Mutating a nanobody against a Desulfobacterales nucleotidyltransferase domain

The nanobody covers a mixed surface on its target, a nucleotidyltransferase domain-containing protein from Desulfobacterales. A helix presents aromatic, aliphatic and charged side chains, while neighboring strands offer exposed backbone, arginines and a largely hydrophobic patch.

Target sequence: MRQPINTKKLIEKIEKFANDISSEKGPFILFGLFQREKLINSWDLVICASWLKLHDFNVLKYIENKLRYYIEEDERLSIGRLVTISQDNPWISEVLAIPKNKKGITELRNSELFGHNMRQAFIIKSQ

Starting nanobody: DVQLQASGGGSVQAGGSLRLSCVASQNIFTGGEGGWYRQVPGSQRERVALIRLFSTSYAGSVEGRFTISRDNAKNSIYLQMNNLKPEDSAVYYCRADNFNSYWGQGTQVTVSS

In silico complex, binder last:
């Protein structure tokens, strides 16, 4: 039986990944890990940035390849989808309405976001 | 406004092979979840295979015989079906899920003994 993923460690590594990509490419409008109620041990990585072209195969492949250097194999297997959204997506307004944590990362539990019930969410970057 | 088009179904003898294709009008499979489902009349649509960012999974009845794959450059997923059995006969549907679910039209697979 496989040991559970240490969520705290995963979030720390993903925050470092987000910081490094942001330094290289530009700021994120949204960067977070979201786990829908039905998805046990599977995260959606949701991102939005002005420098990110939606549905760009090369950009998505760049992110996928670079992520391998920040997290372990079992942690990568826990990330099921990489979701890119546009700046005009109403999800951006929804996230920006959430009061921000002074320490940067906002954790939500058992919350409705993006039309889905989220078991857990970590909003790592939002602006 | 994402359109999925499934193809590659047909009739085949037991033990034969078929390859299903599903082409999306947008690059929805890269980073997202792709999948194949099947349905026989009178039954619920059942999951056959899923492909995610870093993993694949299969229904137990097809594991070892079916292989899902993705070609990001062609906005496509595939299902290679080997050693087909009569019980694999069904209408096969592809699905893309990137927070919104999109379904293709079905393609009929018929396996005769």
């Amino acid at each position: 039986m496989r040991q559970p993923i240490n969520t705290k460690k995963l979030i720390e590594k993903i925050e470092k990944f987000a910081n490094d990509i942001s330094s290289e490419k530009g700021p994120f409008i949204l960067f977070g890990l979201f786990q829908r109620e039905k998805l046990i041990n599977s995260w959606d990585l949701v991102i939005c940035a002005s420098w990110l072209k939606l549905h760009d195969f090369n950009v998505l492949k760049y992110i996928e390849n670079k992520l391998r250097y920040y997290i372990e194999e079992d942690e990568r297997l826990s990330i099921g989808r990489l979701v890119t959204i546009s700046q005009d997506n109403p999800w951006i307004s929804e996230v920006l309405a959430i009061p921000k944590n002074k320490k940067g990362i906002t954790e939500l539990r058992n919350s409705e976001l993006f039309g889905h019930n989220m078991r857990q969410a970590f909003i790592i970057k939002s602006q | 406004d994402v359109q999925l088009q499934a193809s590659g179904g047909g009739s085949v003898q037991a033990g034969g092979s078929l390859r299903l294709s599903c082409v999306a009008s947008q690059n929805i499979f890269t980073g997202g979840e792709g999948g194949w489902y099947r349905q026989v009349p009178g039954s619920q649509r059942e999951r056959v295979a899923l492909i995610r960012l870093f993993s694949t999974s299969y229904a137990g009845s097809v594991e070892g015989r079916f292989t899902i794959s993705r070609d990001n450059a062609k906005n496509s997923i595939y299902l290679q079906m080997n050693n087909l059995k009569p019980e694999d006969s069904a209408v096969y549907y592809c699905r893309a899920d990137n927070f919104n679910s999109y379904w293709g039209q079905g393609t009929q697979v018929t396996v005769s003994s």

All structures and outcomes here are computed rather than measured, and come from scoring the interface of a predicted complex. Numbering runs sequentially along each chain, without an antibody scheme. Mutations are always in the nanobody, and each trial is compared with the parent sequence, the best design up to that point.

1. N27 in CDR1 rests against target H55 and hydrogen-bonds with it through both backbone and side chain. What happens when N27Q lengthens the amide by one carbon? Prediction: The score is essentially unchanged, and N27 stays. Glutamine still touches H55 and bonds through its own backbone, but loses the side-chain bond. Nanobody D97 gains a backbone hydrogen bond to target R81, which may compensate.

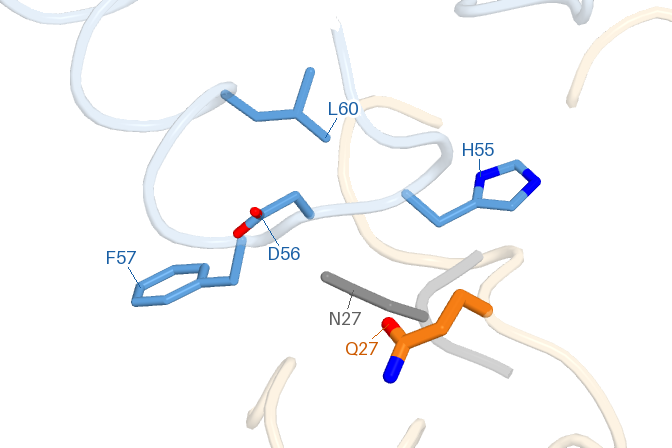
N27Q beside target H55 and F57, with the old side chain gray, the new one orange and target residues blue. In every panel, a dashed line is a polar contact in that particular model; the text counts only contacts that most of the models share.

2. F99 in CDR3 sits among target V46, V83, W91, F114 and M118, with its backbone bonded to H116. How does the charged replacement F99E fare? Prediction: It scores above the parent sequence and is carried forward. Glutamate leaves the hydrophobic patch and hydrogen-bonds to target H55. Nanobody N27 now reaches target F57, I28 meets target H55, and the N98 backbone bonds to target R81. Better seating of both loops may outweigh the lost aromatic contacts.

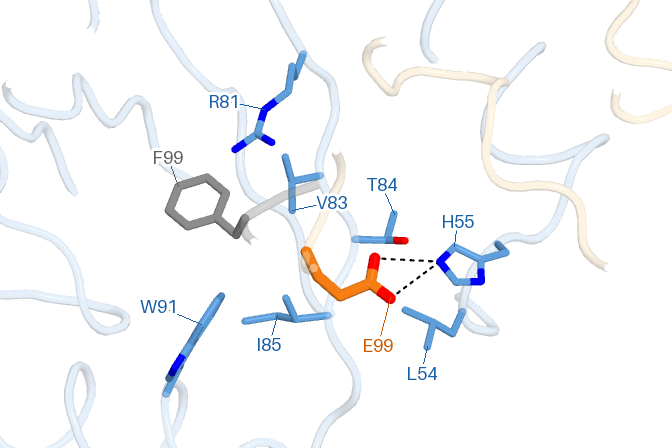
F99E with target H55, R81, V83 and W91.

3. In CDR1, N27 touches target H55 and F57, T30 touches target F57 and L60, and G31 pairs its backbone with target L82. What does N27D+T30A+G31P do? Prediction: The result is a large predicted loss, and the set is dropped. No reliable binding pose emerges. Proline restricts the backbone and lacks an amide hydrogen, so it could disrupt the L82 pairing, although the mutations cannot be judged separately.

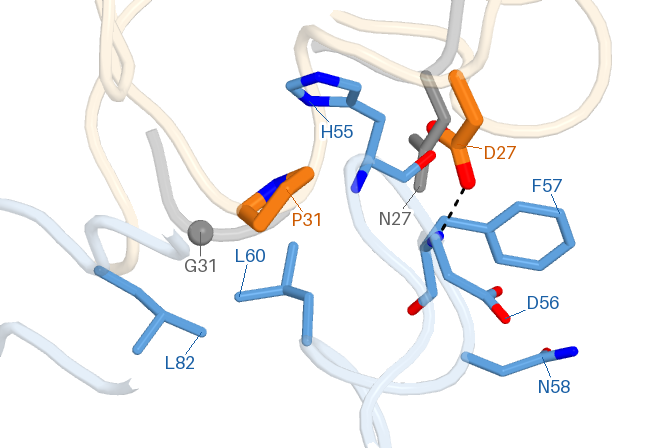
N27D and G31P near target H55, F57, L60 and L82.

4. G31 bonds to target L82 purely through backbone atoms. What follows when G31L adds a hydrophobic side chain? Prediction: This is predicted to destabilize the complex severely, so glycine remains. The nanobody can no longer be placed with confidence. Leucine probably needs more room than this close approach allows, or disfavors the loop's shape.

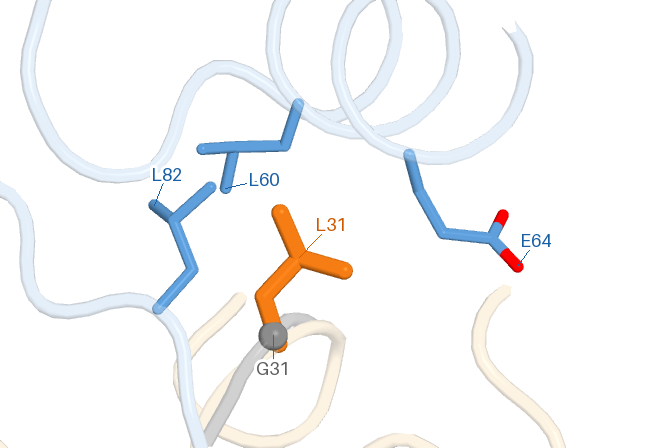
G31L with target L60, E64 and L82.

5. The backbone of N98 in CDR3 hydrogen-bonds to target R81. How does N98D, a negative charge near that arginine, affect the complex? Prediction: It is computed to be unfavorable and is not kept. The backbone bond survives, and nanobody D97 gains a salt bridge to target R36. However, nanobody E99 shifts from target H55 to W91, and CDR1 loses some packing against target H55 and F57. A third consecutive acidic residue may rearrange CDR3 through repulsion.

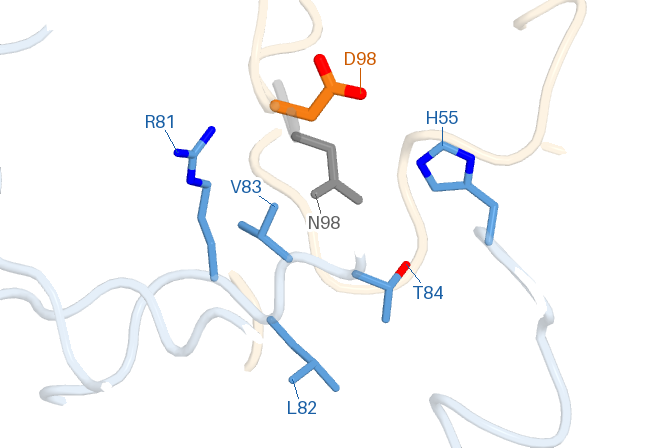
N98D near target H55, R81 and V83.

6. G31 pairs with target L82, while in CDR2, R52 lies against target G80 and S55 grazes target L77. Where does G31S+R52K+S55Y land? Prediction: It scores far below the parent sequence and is discarded. There is no dependable pose from which to read contacts. The result for G31L casts suspicion on serine, but either CDR2 mutation could contribute.

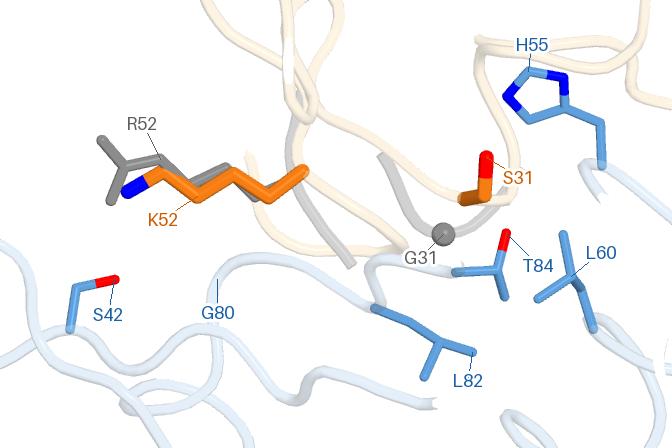
G31S and R52K overlaid on the parent's pose, with target S42, L60, G80 and L82.

7. T30 lies against F57 and L60 on the target helix. What does an imidazole ring do here, in T30H? Prediction: It is predicted to boost binding and joins the parent sequence. Histidine retains those contacts, extends to target K61 and hydrogen-bonds to target E64. A flat ring with polar nitrogens seems suited to this boundary between hydrophobic and charged surface.

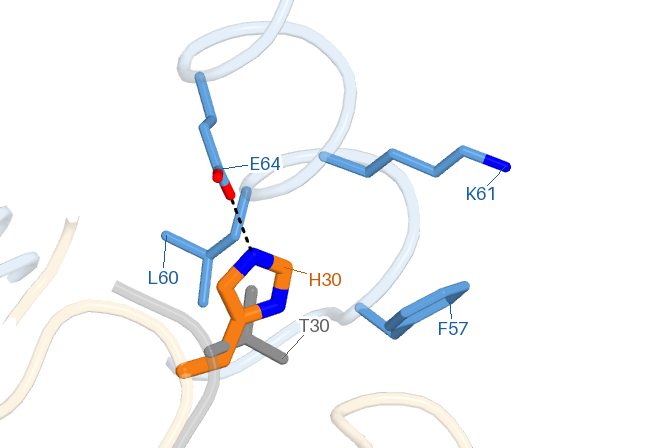
T30H beside target F57, L60, K61 and E64.

8. Nanobody I28 touches target H55, E99 hydrogen-bonds to that same histidine, and G31 pairs with target L82. What is the effect of I28Y+G31A+E99Y? Prediction: A predicted loss leaves the parent sequence in place. Y28 still touches H55, A31 keeps the backbone pairing while contacting target L60 and L82, and Y99 occupies the hydrophobic patch and bonds to target D44. Yet nanobody N27 and N98 lose hydrogen bonds to target H55 and R81, respectively. As with F99, filling the patch may compromise the fit elsewhere, though tyrosine's effect is not isolated.

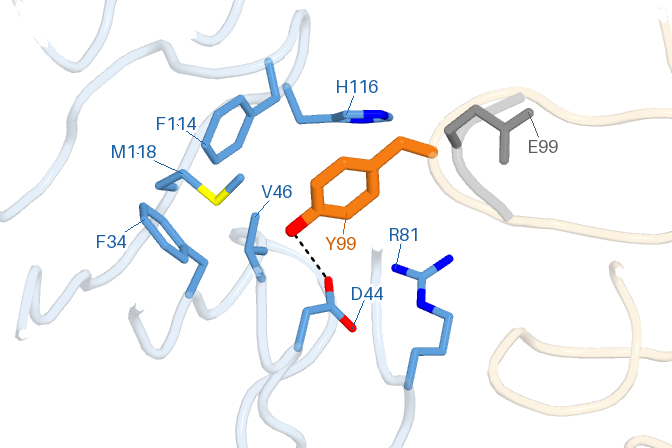
E99Y among target D44, V46, F114, H116 and M118.

9. G31 bonds to target L82, G32 skims target G80 through L82, and E33 leans on target R81. How does this stretch respond to G31R+G32Y+E33K? Prediction: The combination is computed to be highly unfavorable and is set aside. No pose is trustworthy. Crowding against the strand and added positive charge near target R81 are both plausible causes.

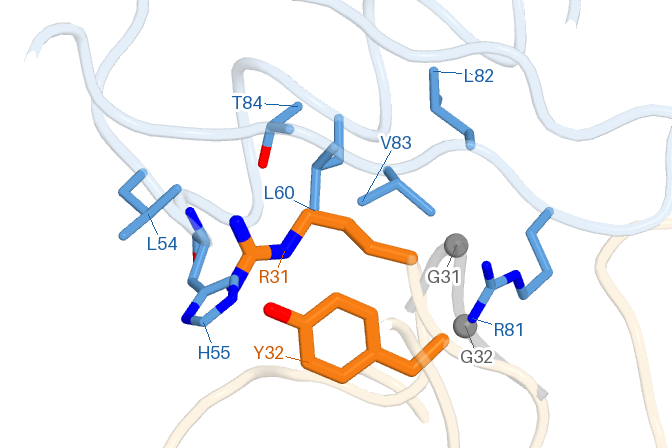
G31R and G32Y superimposed on the parent's pose, near target L60, R81 and L82.

10. D97 in CDR3 holds target R81 through a salt bridge and a backbone hydrogen bond. What comes of D97E, with the same charge and a longer reach? Prediction: It is predicted to diminish binding, so aspartate stays. Glutamate forms a salt bridge with target R36 in place of the R81 interactions, and nanobody Q26 loses its bond to target H55. The placement of the charge appears to matter.

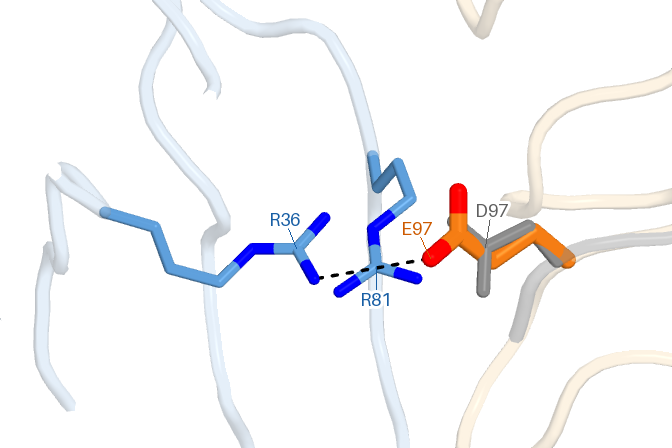
D97E with target R36 and R81.

11. H30 contacts target F57, L60 and K61 and bonds to target E64. How does the nonpolar alternative H30I compare? Prediction: Isoleucine scores below histidine, which is retained. It touches the same F57, L60 and K61 but cannot hydrogen-bond to E64. Threonine also lacked that bond, suggesting that it underlies much of histidine's advantage.

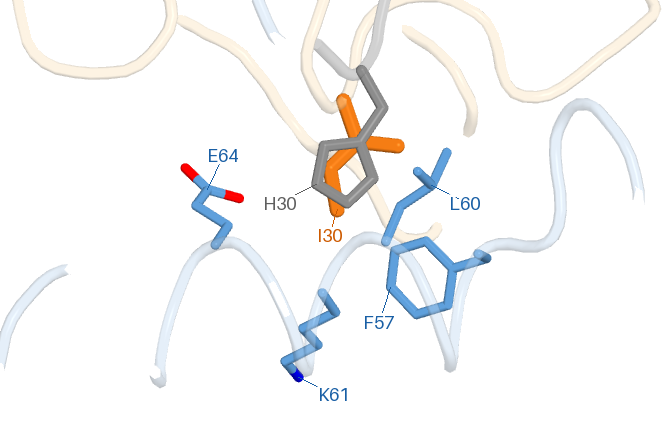
H30I against target F57, L60, K61 and E64.

12. Q26 in CDR1 bonds to target H55, F54 in CDR2 nestles among target E64, L67, R68 and R76, and S101 in CDR3 has no consistent partner. What does Q26L+F54W+S101D bring? Prediction: The set is predicted to stabilize the complex, and all three mutations are adopted. W54 keeps phenylalanine's contacts, adds target I71 and I79, and hydrogen-bonds to target E64. L26 only brushes H55, D101 has no lasting contact, and nanobody N27 loses its bond to the H55 backbone. The larger indole with its NH donor is a plausible contributor, but no variant tests it alone.

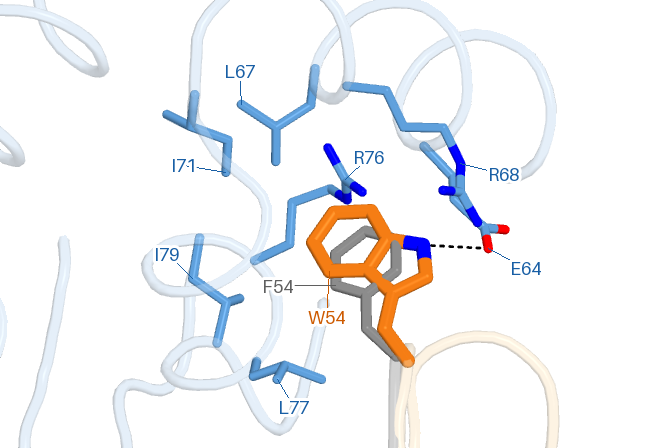
F54W among target E64, L67, R68, I71, R76 and I79.

13. L53 in CDR2 presses on target E64 and L82 and pairs its backbone with target G80. What if L53S makes it small and polar? Prediction: The predicted loss is large, and leucine stays. Serine scarcely reaches those residues. CDR1 also slips: the backbone bond to target L82 passes from G31 to G32, and some packing against target H55 and K61 disappears. Leucine's bulk probably helps position both loops.

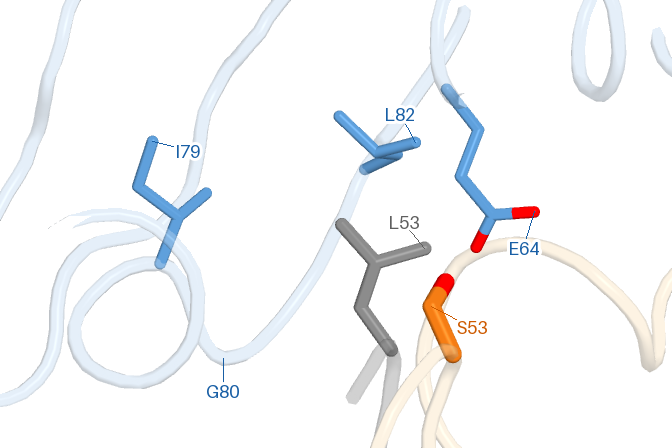
L53S near target E64, G80 and L82.

14. G32 makes only glancing contact with target R81 and L82. What is the effect of adding a methyl group with G32A? Prediction: It is computed to be favorable and enters the parent sequence. Alanine itself just grazes target G80 and R81, while nanobody N27 regains its bond to the target H55 backbone. Direct contacts explain little, but alanine may steady the loop by limiting its flexibility.

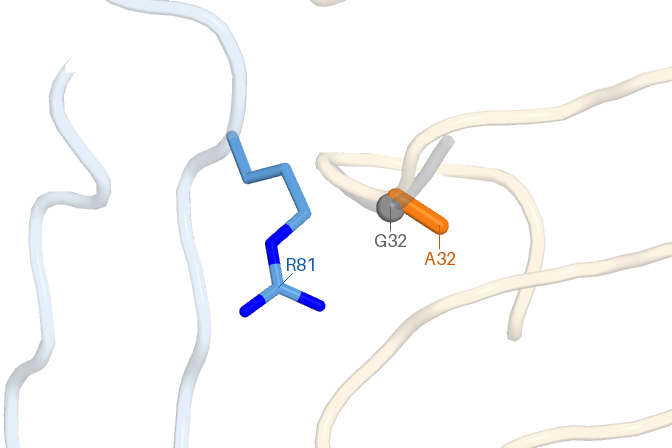
G32A beside target R81.

15. N27 bonds to target H55 and touches F57, G31 pairs with target L82, and R52 bonds to target S42 while resting on G80. How does N27G+G31A+R52T turn out? Prediction: It is predicted to diminish binding sharply and is not adopted. G27 loses the H55 hydrogen bonds, and T52 keeps only the G80 contact. A31 again preserves the backbone pairing and touches target L60 and L82, while nanobody W54 trades target L67 for L77. The lost polar contacts may be responsible, although alanine could share the blame.

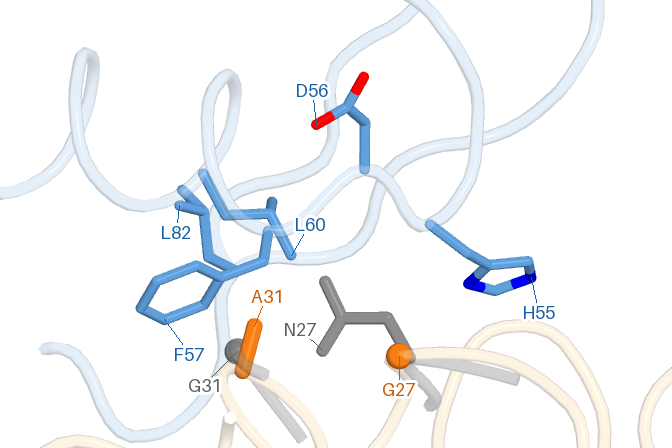
G31A and N27G with target H55, F57, L60 and L82.

16. E99 hydrogen-bonds to target H55. What happens with the shorter, neutral side chain of E99S? Prediction: The variant scores below the parent sequence, so glutamate remains. Serine settles against target W91, nanobody N98 picks up target L82 and V83, and nanobody N27 loses its bond to the H55 backbone. Of the residues tried here, only glutamate bonds to H55, which may explain its advantage.

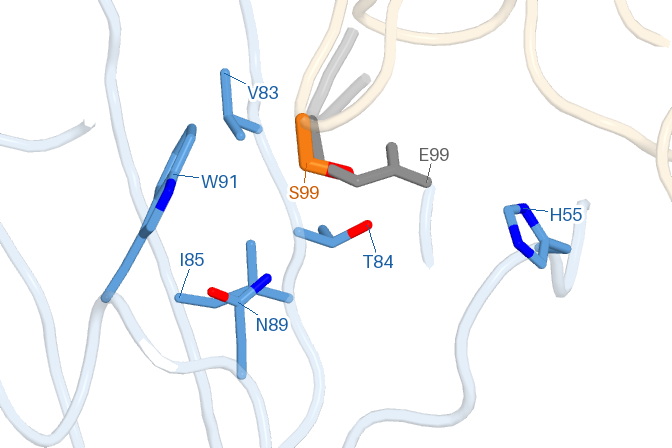
E99S near target H55, V83 and W91.

17. D97 now forms salt bridges with target R36 and R81, along with its backbone bond to R81. How does an uncharged amide fare in D97Q? Prediction: This is predicted to destabilize the complex greatly, and aspartate is kept. Glutamine retains only the backbone bond, and nanobody N27 and I28 lose interactions with target H55. Together with the milder loss for glutamate, this suggests that both charge and length count.

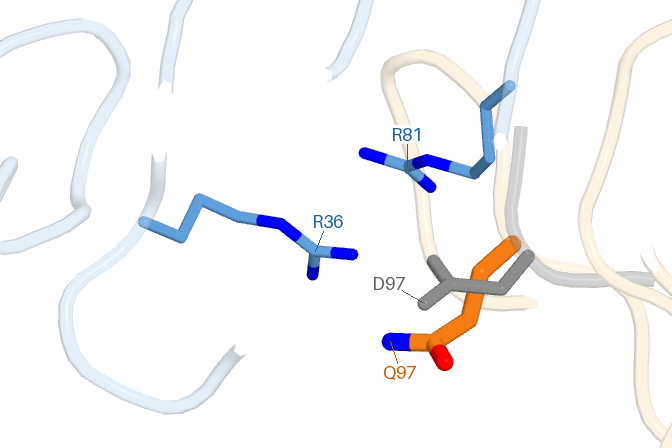
D97Q with target R36 and R81.

18. R52 bonds to target S42 and lies against target G80. What does removing its charge with R52Q do? Prediction: The variant scores about level with the parent sequence, which keeps arginine. Glutamine maintains the G80 contact without the S42 bond, and nanobody N27 loses its hydrogen bonds to target H55. These bonds apparently add little here, or are offset in ways the contacts do not reveal.

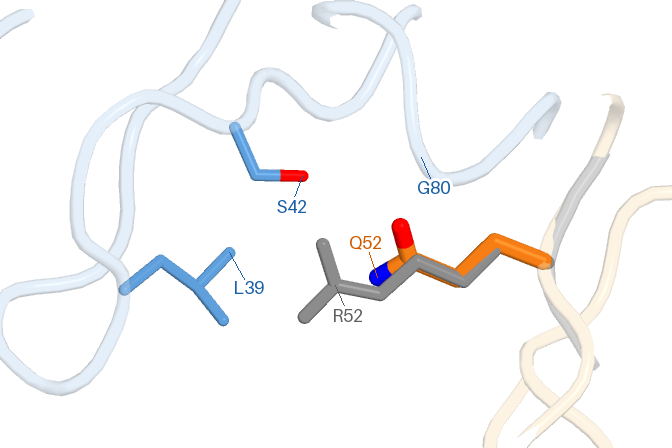
R52Q near target L39, S42 and G80.

The best design overall comes from trial 14 and carries Q26L+T30H+G32A+F54W+E99's founding change F99E, together with S101D. It scores far above the starting nanobody, and its interface is predicted with confidence.

Final nanobody: DVQLQASGGGSVQAGGSLRLSCVASLNIFHGAEGGWYRQVPGSQRERVALIRLWSTSYAGSVEGRFTISRDNAKNSIYLQMNNLKPEDSAVYYCRADNENDYWGQGTQVTVSS

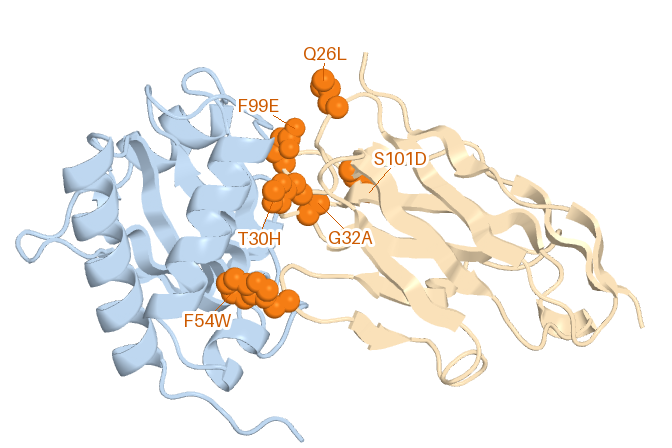
The whole final complex, with the target pale blue, the nanobody pale orange and side chains that differ from the start as orange spheres.

What, then, does this target want from a binder? Along the target helix, the predictions favor rings that both pack and hydrogen-bond to target E64: histidine at nanobody position 30 and, less certainly, tryptophan at 54. Against target G80 through L82, they favor close backbone pairing, with glycine at nanobody position 31, alanine beside it at 32 and leucine's hydrophobic bulk at 53. In CDR3, they favor a short acid at 97 for target R36 and R81, a neutral asparagine at 98, and a glutamate at 99 that reaches target H55. Nanobody positions 27 and 52 each tolerate glutamine.

The predictions argue against adding bulk at 31, putting a small polar residue at 53, lengthening or neutralizing 97, and placing another acid at 98. Nor do they reward the aromatic residues tried at 99, even though these fill the hydrophobic patch. A side chain is best judged by how the whole interface settles around it.